Client: My starting design is a nanobody against a heme-binding protein from Streptomyces. How does it sit?
Target: MSNIYQPVLISHQAALQIVTSVIAEGSRRGLRLVATVVDPSLQVVAFCRADGANPLNAGSSRRAAKTACADDRPSGWMSDHDAIVLALAAGNEETNMRGGLPIRFDGVLVGGLGVGGAAPDDNEAVARAALSSVDADDPMSVA
Starting nanobody: QVQLVESGGGLVQPGRSLRLSCAASGYTVSTGSMAWYRQAPGKQRELVASIGTQGKTKYADSVKGRFTISRDNGKNTVYLQMNSLKPEDTAVYYCNVRFAGYWGQGTQVTVSS

Folding the sequences together gives this model.
């Protein structure tokens, strides 16, 4: 038994490519989006806000990334009641908005991606598409 | 507007080869994971091959060693080289940008005597 462990974290190169891909995919869809990538400690590794995107979505993208990473599942699964209670318990660091996806490579969780700035379904669809840019596991496939 | 146009399908005898092409417009094939799927009559669509942005390829077990996916970034085109074709390979073949929901219209491949 070891007194230390070595977590696996997303690299900044992959994180930057992901947020860039979100902006590009948003542009192809006519959307001005905001994207955040966090590592497993829920620290921001990369962030990008499209020119003209609503700046309030910086917070929503960050919370979606943290929620998806912490829960290791897409954000937006809670009941309305639990969403309020858990947001208060987490100091407003969680969200029940769709747009957050876990980032996995070969089954290993390395971070989370959050997208904001459009309707929840569109945010999630763009997030999924952007994970293709780094050949990440599809977070929406059935294992 | 994203368009994927498949070509190169046809009727061939078992053991022969075909090369499918997928010409993309409105999407740069080097920036995403590209894939070929196939759907035989009455069957679910299945992944045949994929190629990632860094060149990593994956294949269905049924085609491994016989099929090769490749990409020509200069022509913005993805290829599927299909060798040693079998009747079981008969299907409509679709080009796809993985996870993004962009699909071609498909090209028919028929392998029979």
């Amino acid at each position: 038994m070891s007194n230390i462990y070595q977590p696996v974290l997303i690299s900044h190169q992959a994180a930057l490519q992901i947020v860039t891909s979100v902006i590009a995919e948003g542009s192809r869809r006519g959307l001005r989006l905001v994207a955040t990538v966090v590592d497993p400690s829920l620290q921001v590794v990369a962030f990008c806000r499209a020119d003209g995107a609503n700046p309030l979505n910086a917070g929503s993208s960050r919370r979606a990334a943290k929620t998806a990473c912490a829960d290791d599942r897409p954000s937006g699964w809670m009941s309305d009641h639990d969403a309020i209670v858990l947001a208060l318990a987490a100091g407003n660091e969680e969200t029940n908005m769709r747009g957050g996806l876990p980032i996995r490579f070969d089954g290993v969780l390395v971070g989370g991606l959050g997208v904001g700035g459009a309707a929840p379904d569109d945010n999630e669809a763009v997030a999924r598409a952007a994970l293709s840019s780094v050949d990440a596991d599809d977070p929406m496939s059935v294992a | 507007q994203v368009q994927l146009v498949e070509s190169g399908g046809g009727l061939v005898q078992p053991g022969r080869s075909l090369r499918l092409s997928c010409a993309a417009s409105g999407y740069t094939v080097s920036t995403g994971s590209m894939a070929w799927y196939r759907q035989a009559p009455g069957k679910q669509r299945e992944l045949v091959a994929s190629i990632g942005t860094q060149g990593k390829t994956k294949y269905a077990d049924s085609v491994k060693g016989r099929f090769t996916i490749s990409r020509d970034n200069g022509k913005n085109t993805v290829y599927l080289q299909m060798n040693s074709l079998k009747p079981e390979d008969t299907a409509v073949y679709y080009c796809n940008v993985r996870f993004a929901g962009y699909w071609g219209q498909g090209t028919q491949v028929t392998v029979s005597s």

Consultant: It has no reliable placement on the target. Every structure and outcome here is computed, with no binding measurements behind it. Residues are numbered sequentially along each chain, without antibody numbering.

Client: If S33Y/F99W/A100Y goes into the binder, is the complex more or less stable?

Consultant: Less stable, by prediction. These edits enlarge side chains in CDR1 and CDR3, but neither version settles on the target, so no contacts explain the drop.

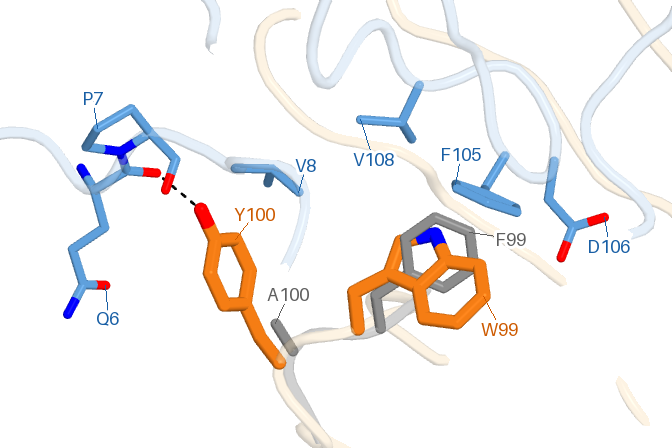
F99W/A100Y near target F105, D106 and V108, with the old binder overlaid on the new pose, old side chains gray, new ones orange and target residues blue. These views use one predicted model apiece and draw its polar contacts as dashes; only those that persist from model to model count as bonds in the text.

Client: Does Y102W disrupt binding?

Consultant: Yes, predicted binding suffers. The larger CDR3 ring leaves the placement uncertain, with no contacts to interpret.

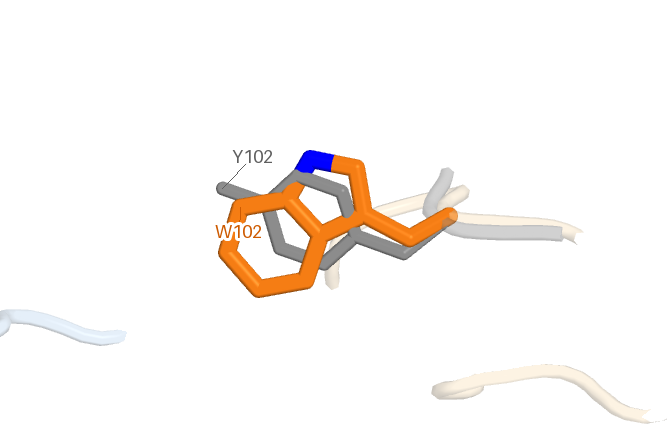
Y102W, with the old binder overlaid on the new pose and no target residue near enough to draw.

Client: Would swapping to G26S/G52Q/F99L improve our hit?

Consultant: No, it is a predicted setback. This mutant alters all three CDRs and still finds no definite site. The starting sequence remains the working design.

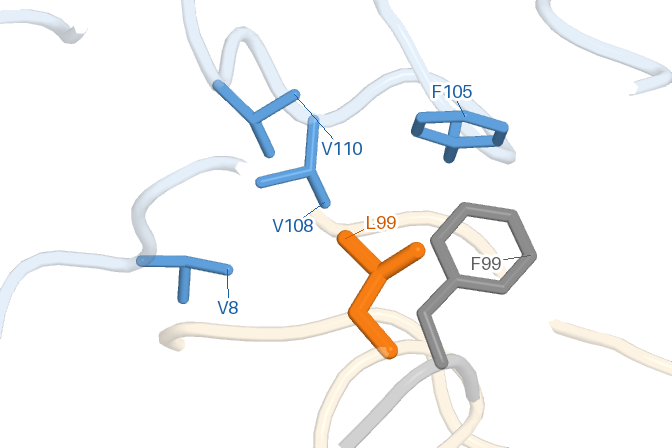
F99L near target V8, F105, V108 and V110, with the old binder overlaid on the new pose.

Client: What does F99M do to the stability of the complex?

Consultant: It is predicted to be far more stable. A defined interface appears, with M99 in CDR3 resting against target R128, L131, S132 and D138. Flexible, unbranched methionine plausibly fits this surface better than a rigid ring. This becomes the working design.

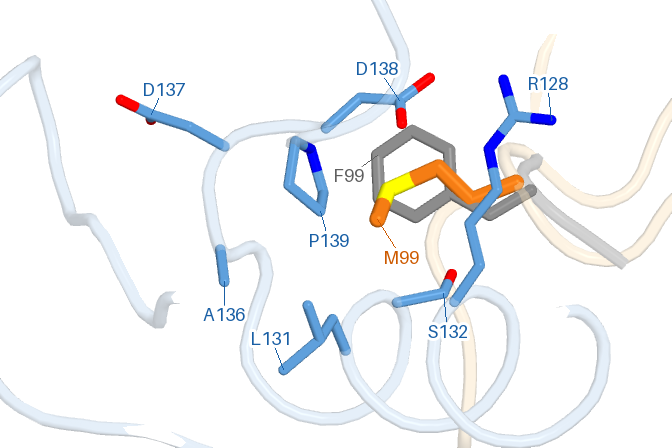
F99M among target R128, L131, S132 and D138.

Client: Does T53P disrupt binding?

Consultant: Yes, severely, in the prediction. T53 in CDR2 lies against target S133 and D135, hydrogen-bonding to D135 through both side chain and backbone. Proline has no hydroxyl or backbone NH, which may be why this mutant loses its placement.

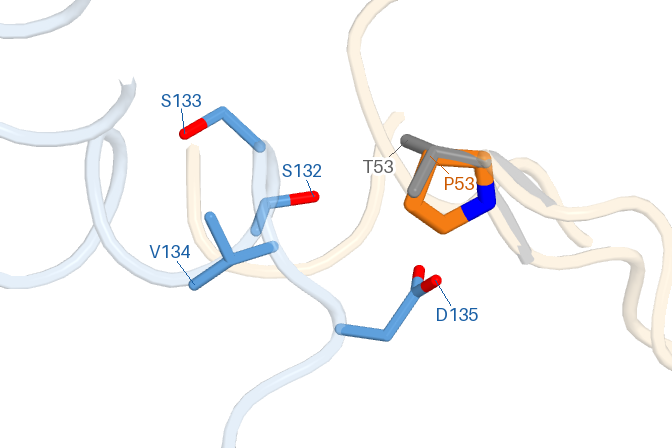
T53P overlaid on the earlier pose, beside target S133 and D135.

Client: Would switching to Y102F improve our hit?

Consultant: No, it is a large predicted setback, with no dependable pose. Binder Y102 touches target E25 and hydrogen-bonds to it. Phenylalanine lacks only the hydroxyl, suggesting that this bond matters.

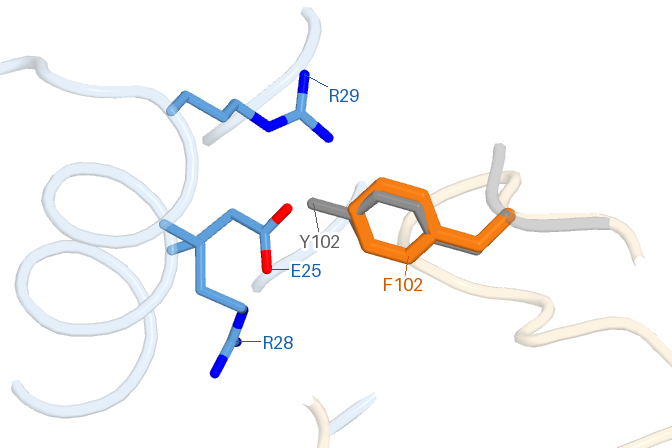
Y102F overlaid on the earlier pose, near target E25, R28 and R29.

Client: With K58R, is the complex more or less stable?

Consultant: More stable, as modelled. K58 in CDR2 has no lasting contact, whereas arginine, with its broad charged tip, forms a salt bridge to target D135. Binder R98 gains one there too, while T53 gives up its hydrogen bonds to D135. K58R joins the working design.

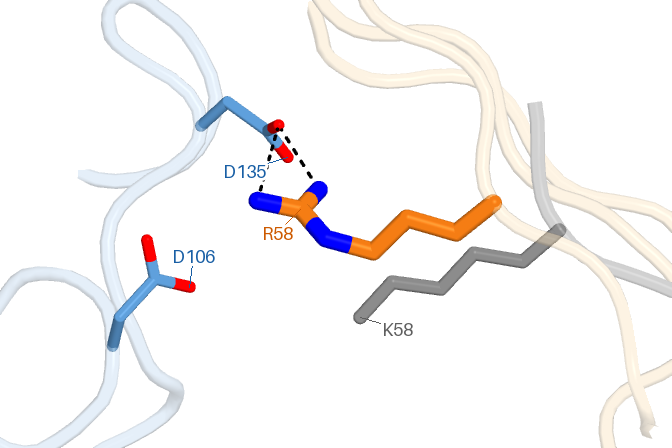
K58R with target D106 and D135.

Client: On this background, does T53P disrupt binding?

Consultant: Yes, predicted binding falls sharply and the pose becomes uncertain. Binder T53 now touches target S133 and hydrogen-bonds to its backbone. Proline cannot donate that bond, and this design apparently does not compensate.

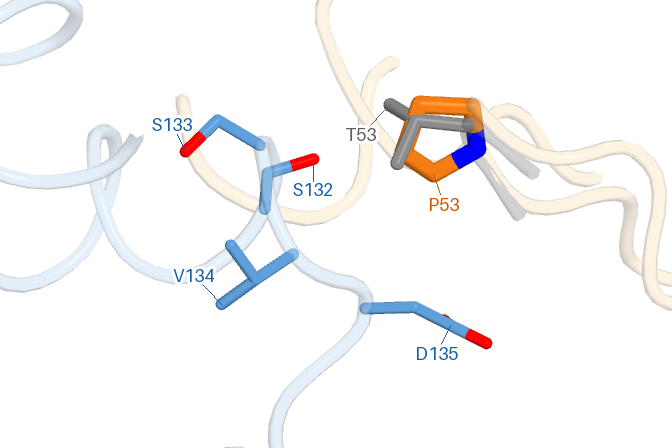
T53P overlaid on the earlier pose, alongside target S132 through D135.

Client: Would the Q54K mutant improve our hit?

Consultant: No, a setback is predicted. Q54 in CDR2 makes no persistent contact, and lysine only grazes target D135. Binder T53 regains its bonds to D135, but S33 loses its hydrogen bond there, and R58 and R98 lose their salt bridges. The extra charge seems to unsettle a better arrangement.

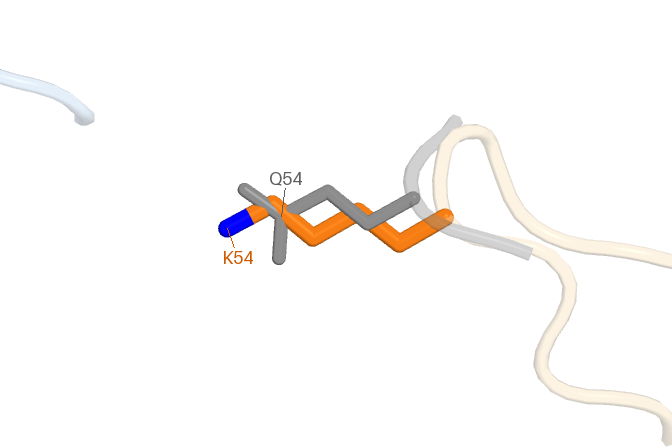
Q54K, with no target residue near enough to draw.

Client: If M99A goes in, is the complex more or less stable?

Consultant: Far less stable, by prediction, with no clear placement. Binder M99 covers target R128, L131, S132 and D138 and shares a backbone hydrogen bond with A129. Alanine could still make that bond, so the lost side-chain packing is the likelier cause.

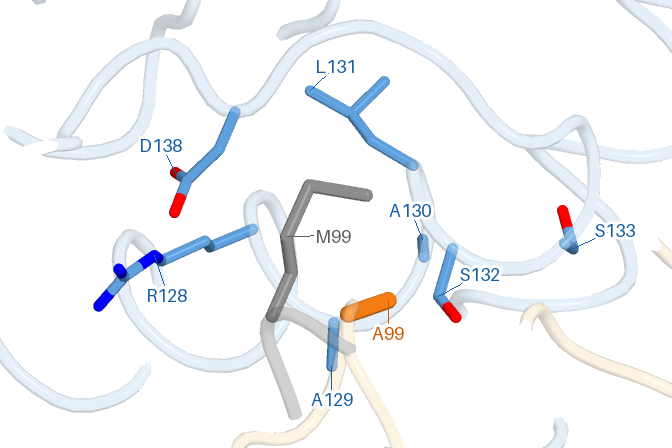
M99A overlaid on the earlier pose, near target R128, A129, L131, S132 and D138.

Client: Does Y27F disrupt binding?

Consultant: Yes, predicted binding is badly disrupted and the pose is lost. Y27 in CDR1 leans on target R28, as aromatic rings often do with arginine. Phenylalanine keeps the ring, so that contact does not explain the loss.

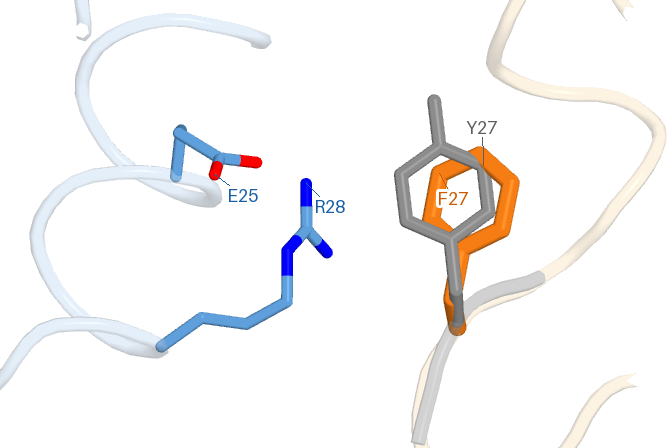
Y27F overlaid on the earlier pose, beside target E25 and R28.

Client: Would swapping to S33T/G52L/T53S improve our hit?

Consultant: No, it is a major predicted setback, without a settled pose. In the working design, S33 hydrogen-bonds to target S132 and D135, G52 skims D135, and T53 bonds to the S133 backbone. Leucine might crowd this stretch, but no edit can be singled out.

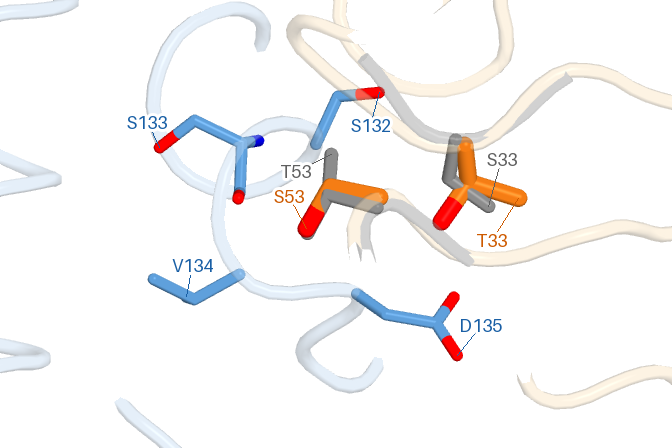
S33T/T53S overlaid on the earlier pose, along target S132 through D135.

Client: Does Y27A/T31S/R58W make the complex more or less stable?

Consultant: Much less stable, in the model, and its placement is unresolved. The mutant removes the ring against target R28, trims a CDR1 residue that brushes target S133, and gives up a salt bridge to target D135. Any of these could contribute.

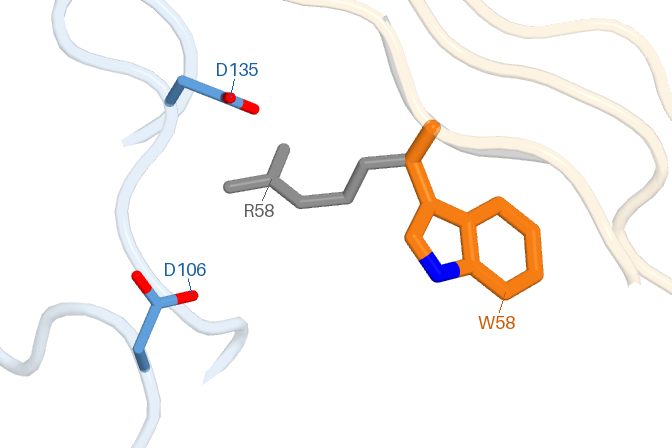
R58W overlaid on the earlier pose, near target D106 and D135.

Client: Does T31E/S33T/T53P disrupt binding?

Consultant: No, it greatly enhances predicted binding. Binder position 31 trades a glancing touch on target S133 for a salt bridge with target R28. T33 keeps serine's hydrogen bonds to target S132 and D135, adds another to the S132 backbone, and nestles against D135. P53 still rests on S133 without threonine's bond, and binder M99 loses its backbone bond to target A129.

The new CDR1 contacts may make proline affordable where it was costly alone, though the credit belongs to the combination. All three edits enter the working design.

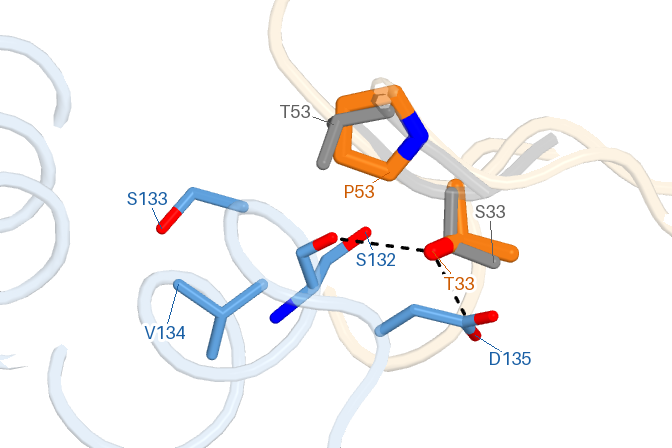
S33T/T53P beside target S132, S133, V134 and D135.

Client: Would changing to R98S improve our hit?

Consultant: No, it is a predicted setback. R98 in CDR3 forms a salt bridge with target D135 and a hydrogen bond to the A136 backbone. Short, neutral serine loses both, keeping only the bond from its own backbone to target S132.

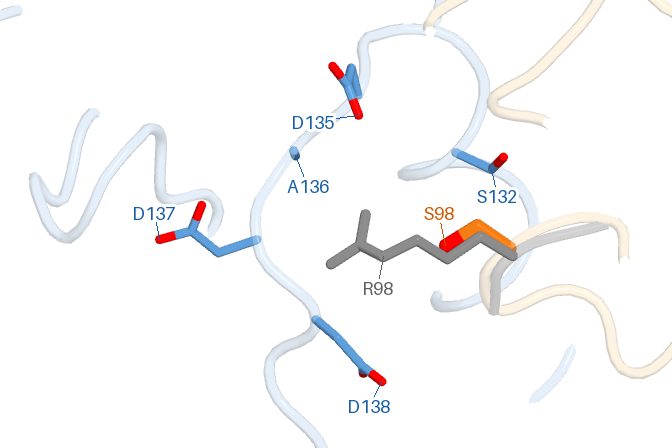
R98S near target S132, D135 and A136.

Client: With G52P, is the complex more or less stable?

Consultant: About equally stable, as computed. Proline turns this CDR2 position's faint touch on target D135 into firmer contact, for no clear gain. The working design keeps glycine.

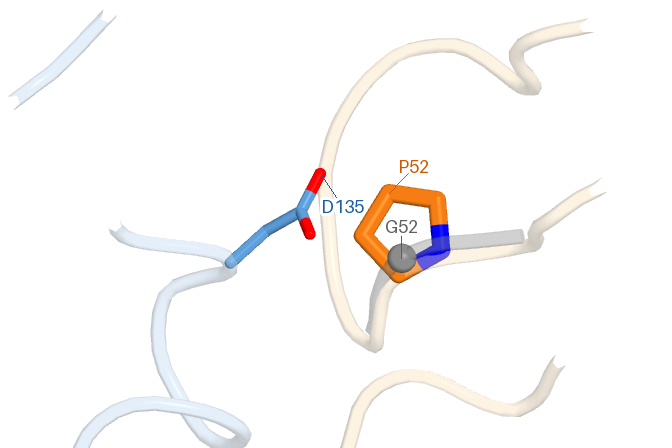
G52P next to target D135.

Client: Does G26W/G52S/V97I disrupt binding?

Consultant: Yes, heavily, by prediction, leaving no reliable pose. Binder G26, G52 and V97 only brush target R28, D135 and S132, respectively. Each edit adds bulk, so crowding or altered loop shape is possible, but their effects cannot be separated.

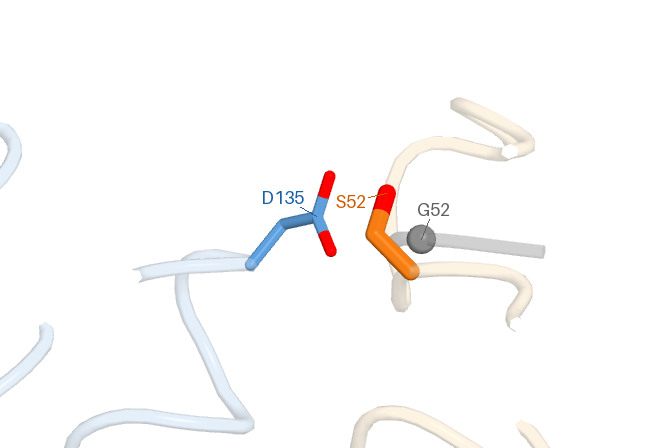
G52S overlaid on the earlier pose, next to target D135.

Client: Would swapping to M99Y improve our hit?

Consultant: No, it is a large predicted setback. Tyrosine keeps contact with target R128, S132 and D138 but exchanges L131 for A129. Binder P53 gains contact with S132 and D135, and Q54 gains a backbone bond to D135. However, T33 loses its backbone pairing with S132 and its hold on D135. The ring appears to shift the binder into a poorer fit.

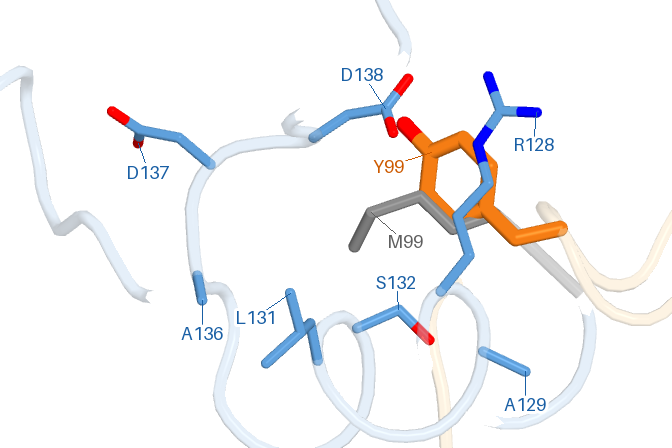
M99Y among target R128, A129, L131, S132 and D138.

Client: Which design is best overall?

Consultant: The one carrying T31E/S33T/T53P/K58R/F99M. It is predicted to bind far better than the start, with a confidently modelled interface.
Final nanobody: QVQLVESGGGLVQPGRSLRLSCAASGYTVSEGTMAWYRQAPGKQRELVASIGPQGKTRYADSVKGRFTISRDNGKNTVYLQMNSLKPEDTAVYYCNVRMAGYWGQGTQVTVSS

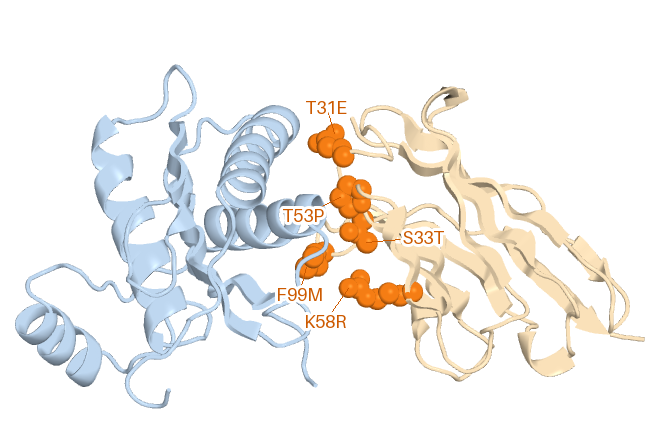
The whole final complex, with the target pale blue, the binder pale orange and side chains that differ from the start as orange spheres.

Client: What does this target want from a binder?

Consultant: The predictions favor methionine at binder position 99, against target R128, L131, S132 and D138. Around target D135, they favor arginines at 58 and 98, with threonine at 33 also bonding to S132. On the helix bearing target E25, R28 and R29, they favor Y102 bonding to E25, Y27 against R28, and E31 pairing with R28's charge, while the backbone of binder A100 bonds to R29. E31, T33 and P53, which rests on target S133, are supported only as a set.

They argue against alanine or the aromatic rings tried at 99, phenylalanine at 27 or 102, serine at 98, lysine at 54, and proline at 53 without its partner edits.